# Substitutions in a minibinder against a Nonomuraea DUF3558 domain-containing protein

The target was a DUF3558 domain-containing protein from Nonomuraea.

Target sequence: MAAAIGMSACAGKAPEKVDTSPLSTAYAPPFICNYVPKAAVEQMTGVRDPLATGSLNPAVKDRPAIGACSIFQNSGDKPSILRITLDTAGSPGQINEQLQDGSKPLPPIVPDGVGYYVKDTNMETRVGSVLVRGKERLGIELVRGVKGRDNEADVVALMKLIAPKLIVGTGTPPPETKD

Starting binder sequence: MKDRKEAIKEILKIIEKAQKIAKKPRKEKPKEFAKVQKEREKVREKYEVDEDEDVRGAMIIVGVFLEDNGFPSFEKERKEALKFVKEFLKKELK

The predicted pose of the binder on its target:
């Protein structure tokens, strides 16, 4: 017991404490790739000032939704930590297949949207999620999250933050369109 | 962006290379993808692709595919996205 003092117990203070608070719901600048709150990325990945490349382009009149945002650690070999993709290769049937294979359903996030999330069975903190409305598809891939956090809740929360801005379809809610 | 049709043709060549590399043994892919990633960056700069939001978006999806060290169950979605981008760009040539 006395020898523990000589082991620099005071200098061996608790290592970095994991922030387990729920992902912030604030949709506020600064943004990564124009749509992704930087604070949310830093919280869910534990990486400060991450590097990013890409653009996310919601649908406009004659242009479909298209884009990607790749986010990396800013040190070492700069490995990937988070990826976001937006395209029009989606279908509700692909969501149903994933749910039948054991993926968890996303809660309602956008009108007429359906989706899933799934934790990788082989890689601890890795979680994927896909949301589809019609053909519009938004994917979030948490490549490396923080051990100790609820990484699934983080990915679902990020989907809630960004999907309303990225899954816009006709630019209006679908309830008045007959088809 | 500069020379839009020529840029799109070069991007389609990059996509075909990426699809070909995707069929190779796993241990060969990182070096091959890295070479194609450099080609992608040169095309992006040469043609000022970033000035066209749609072609930029397509090019970024290609870049994500070339970083293919991601979530295994997302591999199908990435391949589908690459196929979508290829068809999107072919229509832009018409």
């Amino acid at each position: 017991m006395a020898a523990a003092i000589g082991m620099s117990a005071c200098a061996g203070k608790a290592p970095e404490k994991v922030d387990t608070s729920p992902l912030s719901t604030a949709y506020a600048p600064p943004f990564i790739c124009n749509y992704v709150p930087k604070a949310a990325v830093e919280q869910m990945t534990g990486v400060r000032d991450p590097l990013a490349t890409g653009s996310l382009n919601p649908a406009v009149k004659d242009r479909p939704a298209i884009g990607a945002c790749s986010i990396f650690q800013n040190s070492g070999d700069k490995p990937s930590i988070l990826r976001i993709t937006l395209d029009t290769a989606g279908s509700p049937g692909q969501i149903n297949e994933q749910l039948q294979d054991g993926s968890k359903p996303l809660p309602p996030i956008v009108p007429d949207g359906v989706g899933y999330y799934v934790k990788d069975t082989n890689m601890e903190t890795r979680v994927g999620s896909v949301l589809v409305r019609g053909k519009e598809r938004l994917g979030i891939e948490l490549v490396r999250g923080v051990k100790g956090r609820d990484n699934e809740a983080d990915v679902v929360a990020l989907m809630k933050l960004i999907a309303p801005k990225l899954i816009v379809g006709t630019g209006t809610p679908p309830p008045e369109t007959k088809d | 962006m500069k020379d839009r049709k020529e840029a799109i043709k070069e991007i389609l060549k990059i996509i075909e290379k990426a699809q070909k590399i995707a069929k190779k043994p796993r241990k060969e892919k990182p070096k091959e993808f890295a070479k194609v990633q450099k080609e992608r960056e040169k095309v992006r700069e040469k043609y000022e692709v970033d000035e066209d939001e749609d072609v930029r978006g397509a090019m970024i999806i290609v870049g994500v595919f070339l970083e293919d060290n991601g979530f295994p169950s997302f591999e199908k979605e990435r391949k589908e996205a690459l196929k979508f981008v290829k068809e999107f760009l072919k229509k832009e040539l018409k």

All structures and binding outcomes described here were predicted by computation, and none was measured in an assay.

## Helix 4 of the binder

The first trial, A81E, replaced a helix 4 alanine that only grazed target Asp87 and Arg137. For predicted binding to the target, A81E was harmful, and the starting design remained the parent sequence. The variant could not be placed on the target with confidence, so its contacts offered no explanation. Repulsion between the added carboxylate and target Asp87 was one possibility.

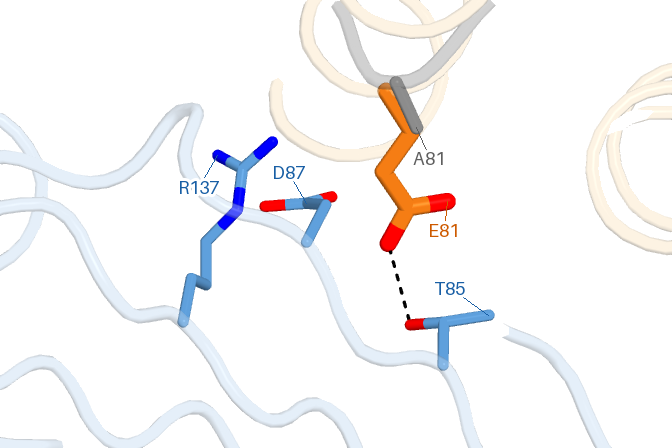
A81E beside target Thr85, Asp87 and Arg137, with the old side chain in gray, the new one in orange and target residues in blue. Throughout, dashed lines are the polar contacts of just the one model drawn; the description keeps to bonds found in a majority of the models.

E80S shortened the adjacent glutamate, which formed a hydrogen bond with target Gln94 and a salt bridge with target Arg137. Computationally, the binder carrying E80S bound far more favorably than the parent sequence, and the substitution was carried forward. The serine hydrogen-bonded to Arg137, while binder Phe74 gained packing against target Tyr116 and binder Phe84 against target Ala89. A small polar residue may have let the helix settle more closely while still engaging the arginine.

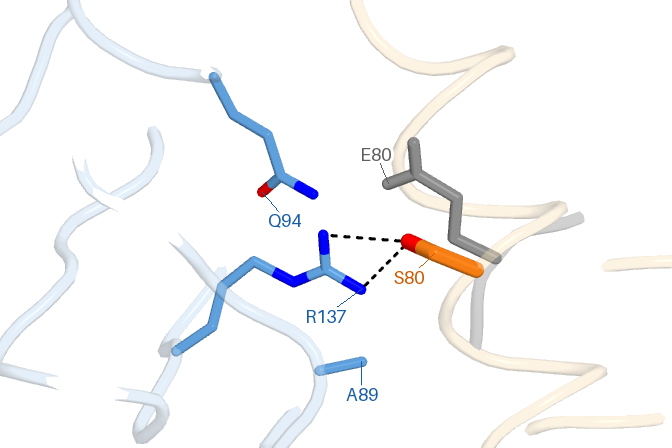
E80S with target Ala89, Gln94 and Arg137.

F84M exchanged a ring that lay against target Pro64, Ile66, Asp87, Thr88 and Ala89 for a flexible chain. The model suggested that F84M left affinity far lower than before, and it was not kept. Methionine reached only Asp87 and Ala89. Binder Ile61 gained contact with target Ile66, but binder Phe88 lost target Arg63, and binder Arg44 lost a hydrogen bond to target Thr53. The breadth of the ring was probably needed to span this patch.

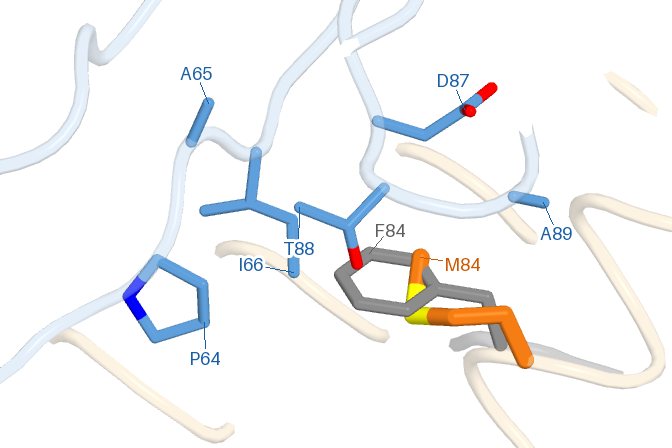
F84M with target Pro64, Ile66, Asp87, Thr88 and Ala89.

F74I altered a phenylalanine that rested on the target strands at Tyr116, Gly128, Ser129 and Val130. After F74I, the binder was predicted to hold the target more loosely than the parent sequence did, so phenylalanine stayed. Isoleucine touched target Tyr116 and Glu141 but not the stretch from Gly128 to Val130. Glycine leaves a strand's backbone exposed, and a flat ring likely covered that surface better than a short, branched side chain.

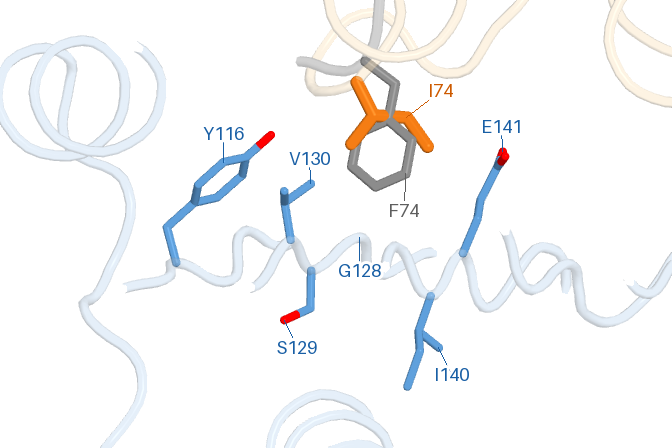
F74I with target Tyr116, Gly128, Ser129, Val130 and Glu141.

A81M returned to binder Ala81, now in marginal contact with target Asp87, Ala89 and Arg137. Benchmarked against the parent sequence, the variant ranked far lower for predicted binding and was dropped. Methionine packed against target Thr85, but binder Val64, Phe84 and Phe88 lost their respective contacts with target Arg83, Pro64 and Arg63. Accommodating methionine in this sequence may have shifted the binder at the expense of packing elsewhere.

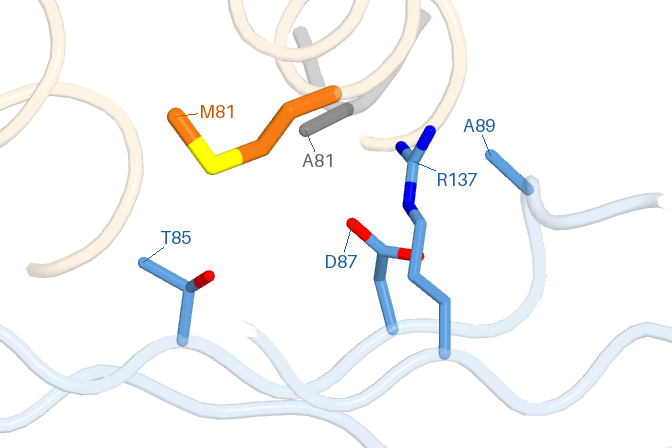
A81M with target Thr85, Asp87, Ala89 and Arg137.

S80M replaced the binder serine that hydrogen-bonded to target Arg137. Its computed effect on binding was strongly unfavorable, and serine was retained. Methionine lay against target Ala89 and Gln94 without bonding to the arginine, and binder Phe84 and Phe88 again lost contact with target Pro64 and Arg63. Because glutamate had also engaged Arg137 yet fared worse than serine, small size probably mattered here in addition to any hydrogen bond.

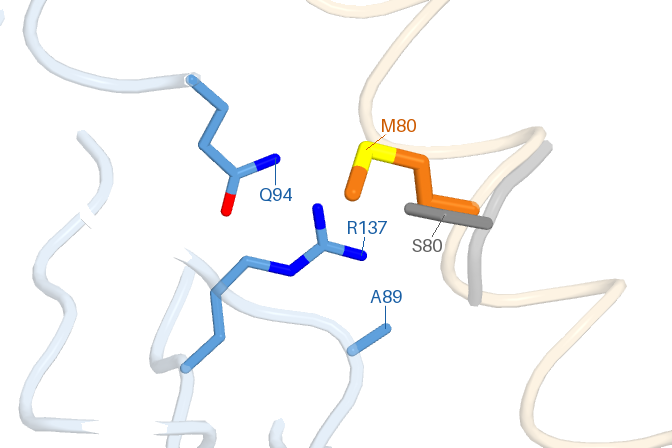
S80M with target Ala89, Gln94 and Arg137.

E77F changed a glutamate that hydrogen-bonded to target Tyr116, packed against target Val130 and Arg137, and made a backbone hydrogen bond with that arginine. For modelled binding, E77F was beneficial, and the variant became the parent sequence. The ring gave up those hydrogen bonds but extended the packing to target Thr85 and Gly139. Binder Ile61 also reached Thr85, and backbone hydrogen bonds formed from binder Glu67 to target Arg83 and from binder Gly70 to target Arg126. This largely nonpolar patch seemed to suit a ring better than a carboxylate, enough to offset the contacts that binder Phe84 and Phe88 lost with target Pro64 and Arg63.

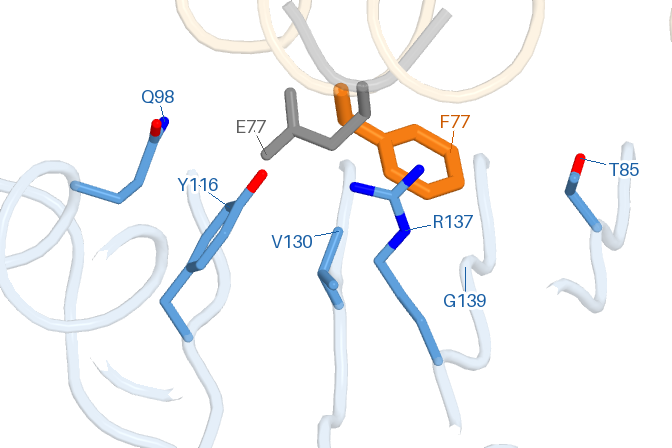
E77F with target Thr85, Tyr116, Val130, Arg137 and Gly139.

In this background, S80Y put an aromatic residue in place of the serine bonded to target Arg137. Computationally, the binder carrying S80Y bound much less favorably than the parent sequence, which was left unchanged. Tyrosine leaned on target Gln94 and made no bond to Arg137, although binder Phe77 gained a backbone hydrogen bond there. A hydroxyl at the end of a large ring apparently could not stand in for the compact serine.

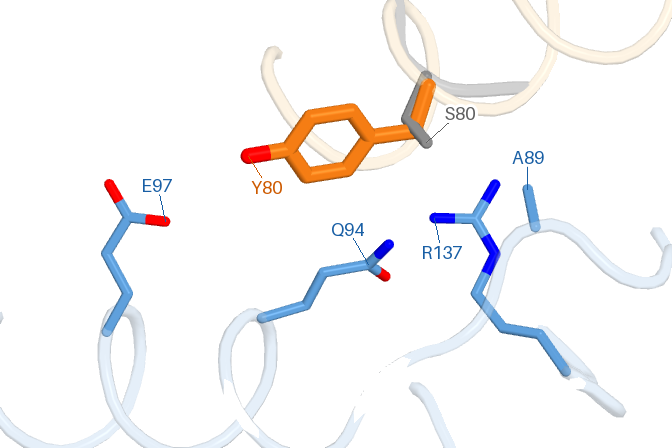
S80Y with target Ala89, Gln94, Glu97 and Arg137.

## The binder loop and its flanking helices

F71I altered the loop between helices 3 and 4, where phenylalanine contacted target Val118, Lys119, Asp120, Arg126, Val127, Gly128 and Glu141. The model suggested that affinity stayed about where it was, and the substitution was not adopted. Isoleucine packed only against Arg126, Val127 and Glu141, but added a backbone hydrogen bond to Glu141. Nearby bonds were rearranged, with binder Asn69 gaining one to target Arg83 and binder Ser73 losing one to target Gln98. The gains and losses plausibly cancelled.

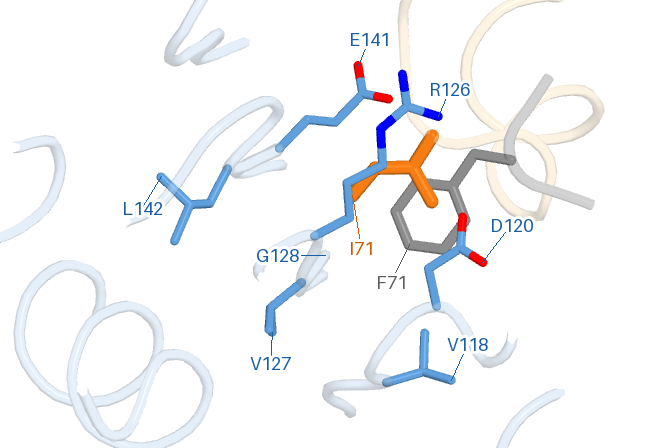
F71I with target Val118, Asp120, Arg126, Val127, Gly128 and Glu141.

E67S shortened a helix 3 glutamate that hydrogen-bonded to target Ser70, lay against target Phe72, and held target Arg83 through a salt bridge and a backbone hydrogen bond. After E67S, the binder was expected to hold on about as tightly as the parent sequence, which was retained. Serine merely brushed Arg83. The glutamate's interactions may have contributed little net energy, as is common for polar groups that must shed water to pair.

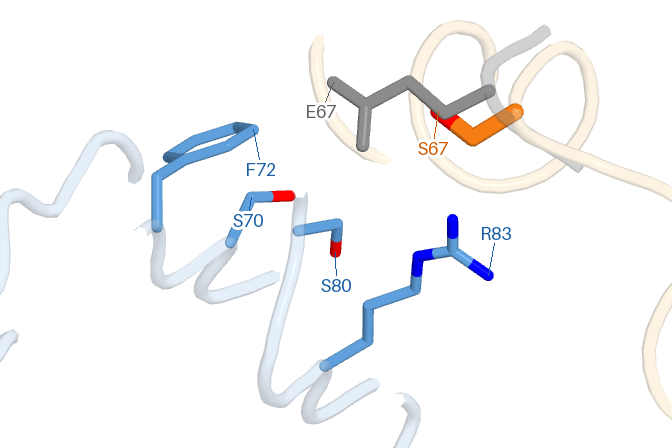
E67S with target Ser70, Phe72 and Arg83.

R78K changed a helix 4 arginine that formed a salt bridge with target Glu141 while lying near the like charges of target Arg83 and Arg126. Against the parent sequence, the variant ranked about equally for predicted binding, and arginine stayed. Lysine kept both the salt bridge and the positively charged neighbors, suggesting that the shape of the cationic group mattered little.

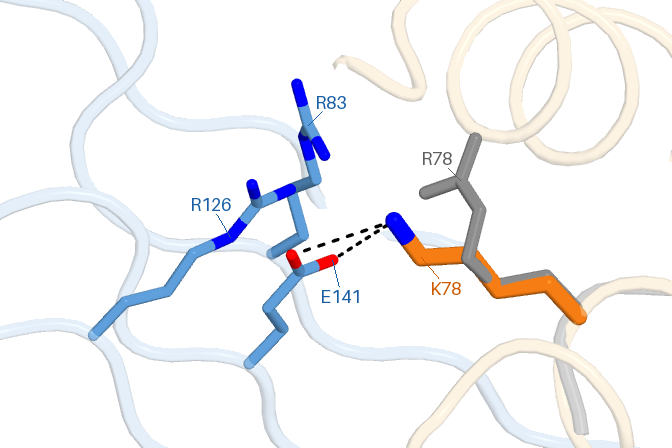
R78K with target Arg83, Arg126 and Glu141.

F71A removed the loop's aromatic ring from its site against target Val118 to Asp120, Arg126 to Gly128, and Glu141. Its predicted effect on binding was unfavorable, and it was discarded. Alanine scarcely reached Asp120, Arg126 and Glu141. Binder Glu67 and Gly70 lost their backbone hydrogen bonds to the target, and binder Phe74 lost target Tyr116. Taken with F71I, this implied that the loop needed hydrophobic bulk here, though not necessarily a ring.

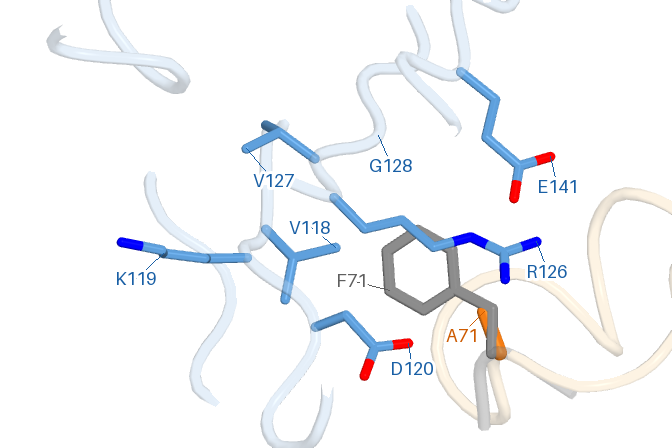
F71A with target Val118, Lys119, Asp120, Arg126, Val127, Gly128 and Glu141.

E53W placed tryptophan on helix 3, where glutamate had made only glancing contact with target Ser55 and Asn57. For computed binding, E53W was inconsequential, and it was not carried forward. Tryptophan packed against Asn57 and made a backbone hydrogen bond with it. The position probably lay too near the rim of the interface for a large ring to bury much surface.

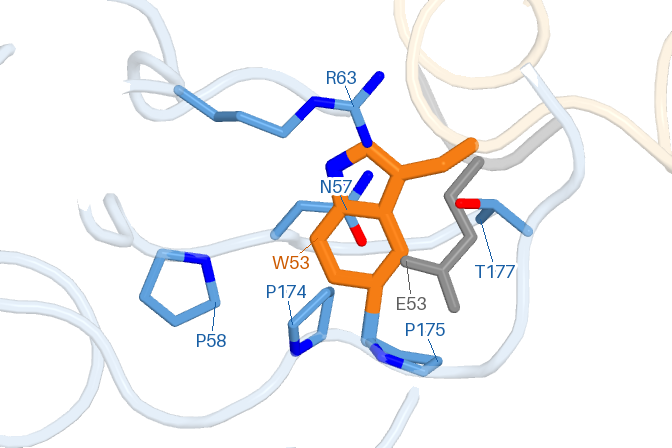
E53W with target Asn57, Pro58 and Arg63.

## Binder side chains facing the target strands

F77Q introduced a neutral polar residue where the binder's ring covered target Thr85, Val130, Arg137 and Gly139. Computationally, the variant bound unfavorably compared with the parent sequence, so phenylalanine was kept. Glutamine contacted only Arg137, through packing and a backbone hydrogen bond, and neighboring contacts shifted. With glutamate and glutamine both ranking below phenylalanine, the benefit of E77F likely came from nonpolar packing and not solely from removing a charge.

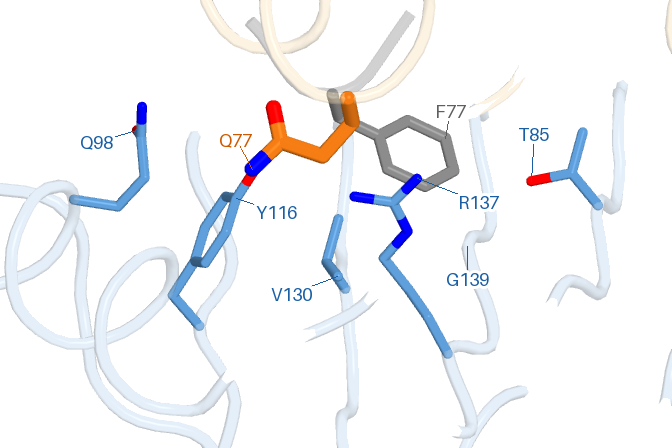
F77Q with target Thr85, Tyr116, Val130, Arg137 and Gly139.

I60A trimmed a helix 3 isoleucine that sat against target Gly54 and Ala68. The model suggested that I60A left affinity higher than before, and the variant became the parent sequence. Alanine kept only the Ala68 contact, while binder Phe84 regained target Pro64. The local contacts did not explain the gain, although a smaller side chain may have eased the fit of the helix against the target.

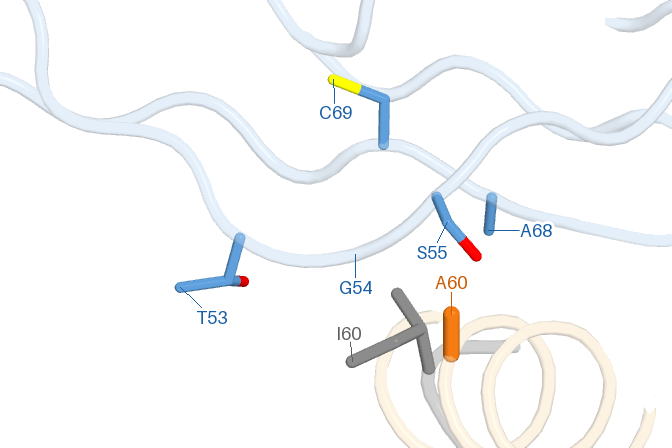
I60A with target Thr53, Gly54, Ser55 and Ala68.

A81Y enlarged the helix 4 alanine, which now lay just within reach of target Thr85, Asp87 and Arg137. Benchmarked against the parent sequence, the variant ranked about equally for modelled binding, and alanine remained. Tyrosine packed against Thr85, where binder Val64 took over contact from binder Ile61, while binder Phe71 lost target Val118. Size alone therefore did not seem to explain the results with glutamate and methionine, although those had been tested in different parent sequences.

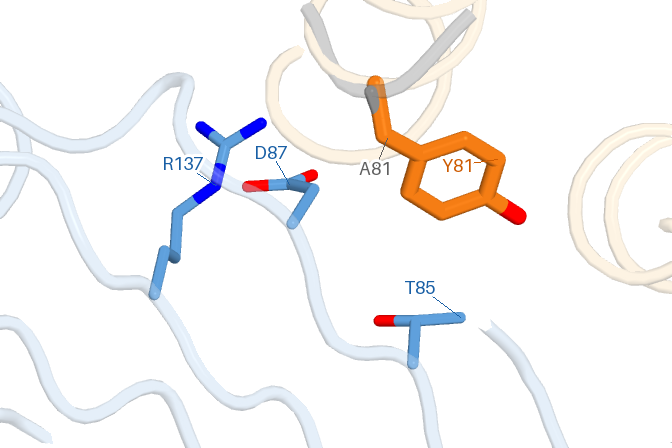
A81Y with target Thr85, Asp87 and Arg137.

F71L replaced the loop phenylalanine, still set against target Val118 to Asp120, Arg126 to Gly128, and Glu141. Its predicted effect on binding was neutral, and the parent sequence stood. Leucine kept this packing except at Val118 and Lys119 and, like isoleucine, added a backbone hydrogen bond to Glu141. Binder Asn69 switched its hydrogen bond from target Arg126 to Arg83. A large aliphatic residue again appeared to fill the site adequately.

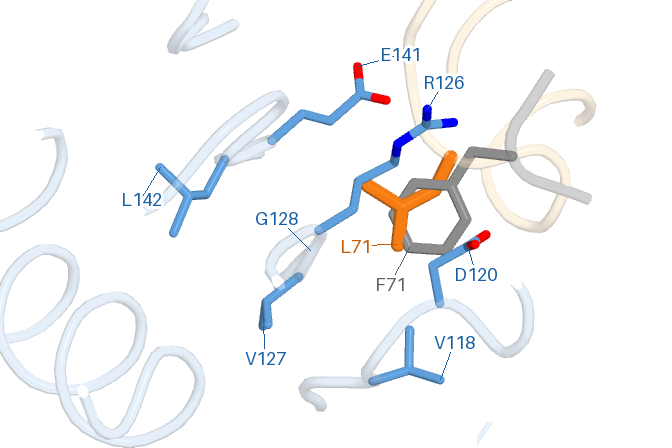
F71L with target Val118, Asp120, Arg126, Val127, Gly128 and Glu141.

## The interface as a whole

The best design carried I60A, E77F and E80S, and ranked far above the starting design for predicted binding, with a confidently modelled interface.

Final binder sequence: MKDRKEAIKEILKIIEKAQKIAKKPRKEKPKEFAKVQKEREKVREKYEVDEDEDVRGAMAIVGVFLEDNGFPSFEKFRKSALKFVKEFLKKELK

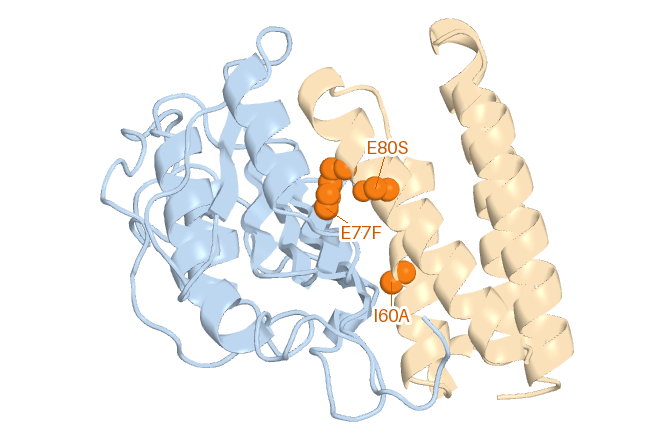
The final complex, with the target in pale blue, the binder in pale orange and the side chains that differ from the start as orange spheres.

The predictions favored a binder that laid large hydrophobic side chains across the target's strands and adjoining loops. On helix 4, these were Phe74 over target Tyr116 and Gly128 to Val130, Phe77 over target Thr85, Val130, Arg137 and Gly139, and Phe84 between target Pro64, Ile66 and Ala89. Each ring outranked the nonaromatic alternatives tried in its place. Binder position 71 accepted phenylalanine, leucine or isoleucine, but fared worse with alanine.

Beside these anchors, the predictions favored small binder residues: serine at position 80, bonded to target Arg137, and alanine at position 60, against target Ala68. They disfavored long or bulky residues at position 80, as well as glutamate or methionine at position 81, where alanine sufficed and tyrosine was tolerated. The substitutions tried at binder Glu53, Glu67 and Arg78 made little difference, suggesting that modelled binding rested mainly on well-fitted hydrophobic anchors with compact neighbors.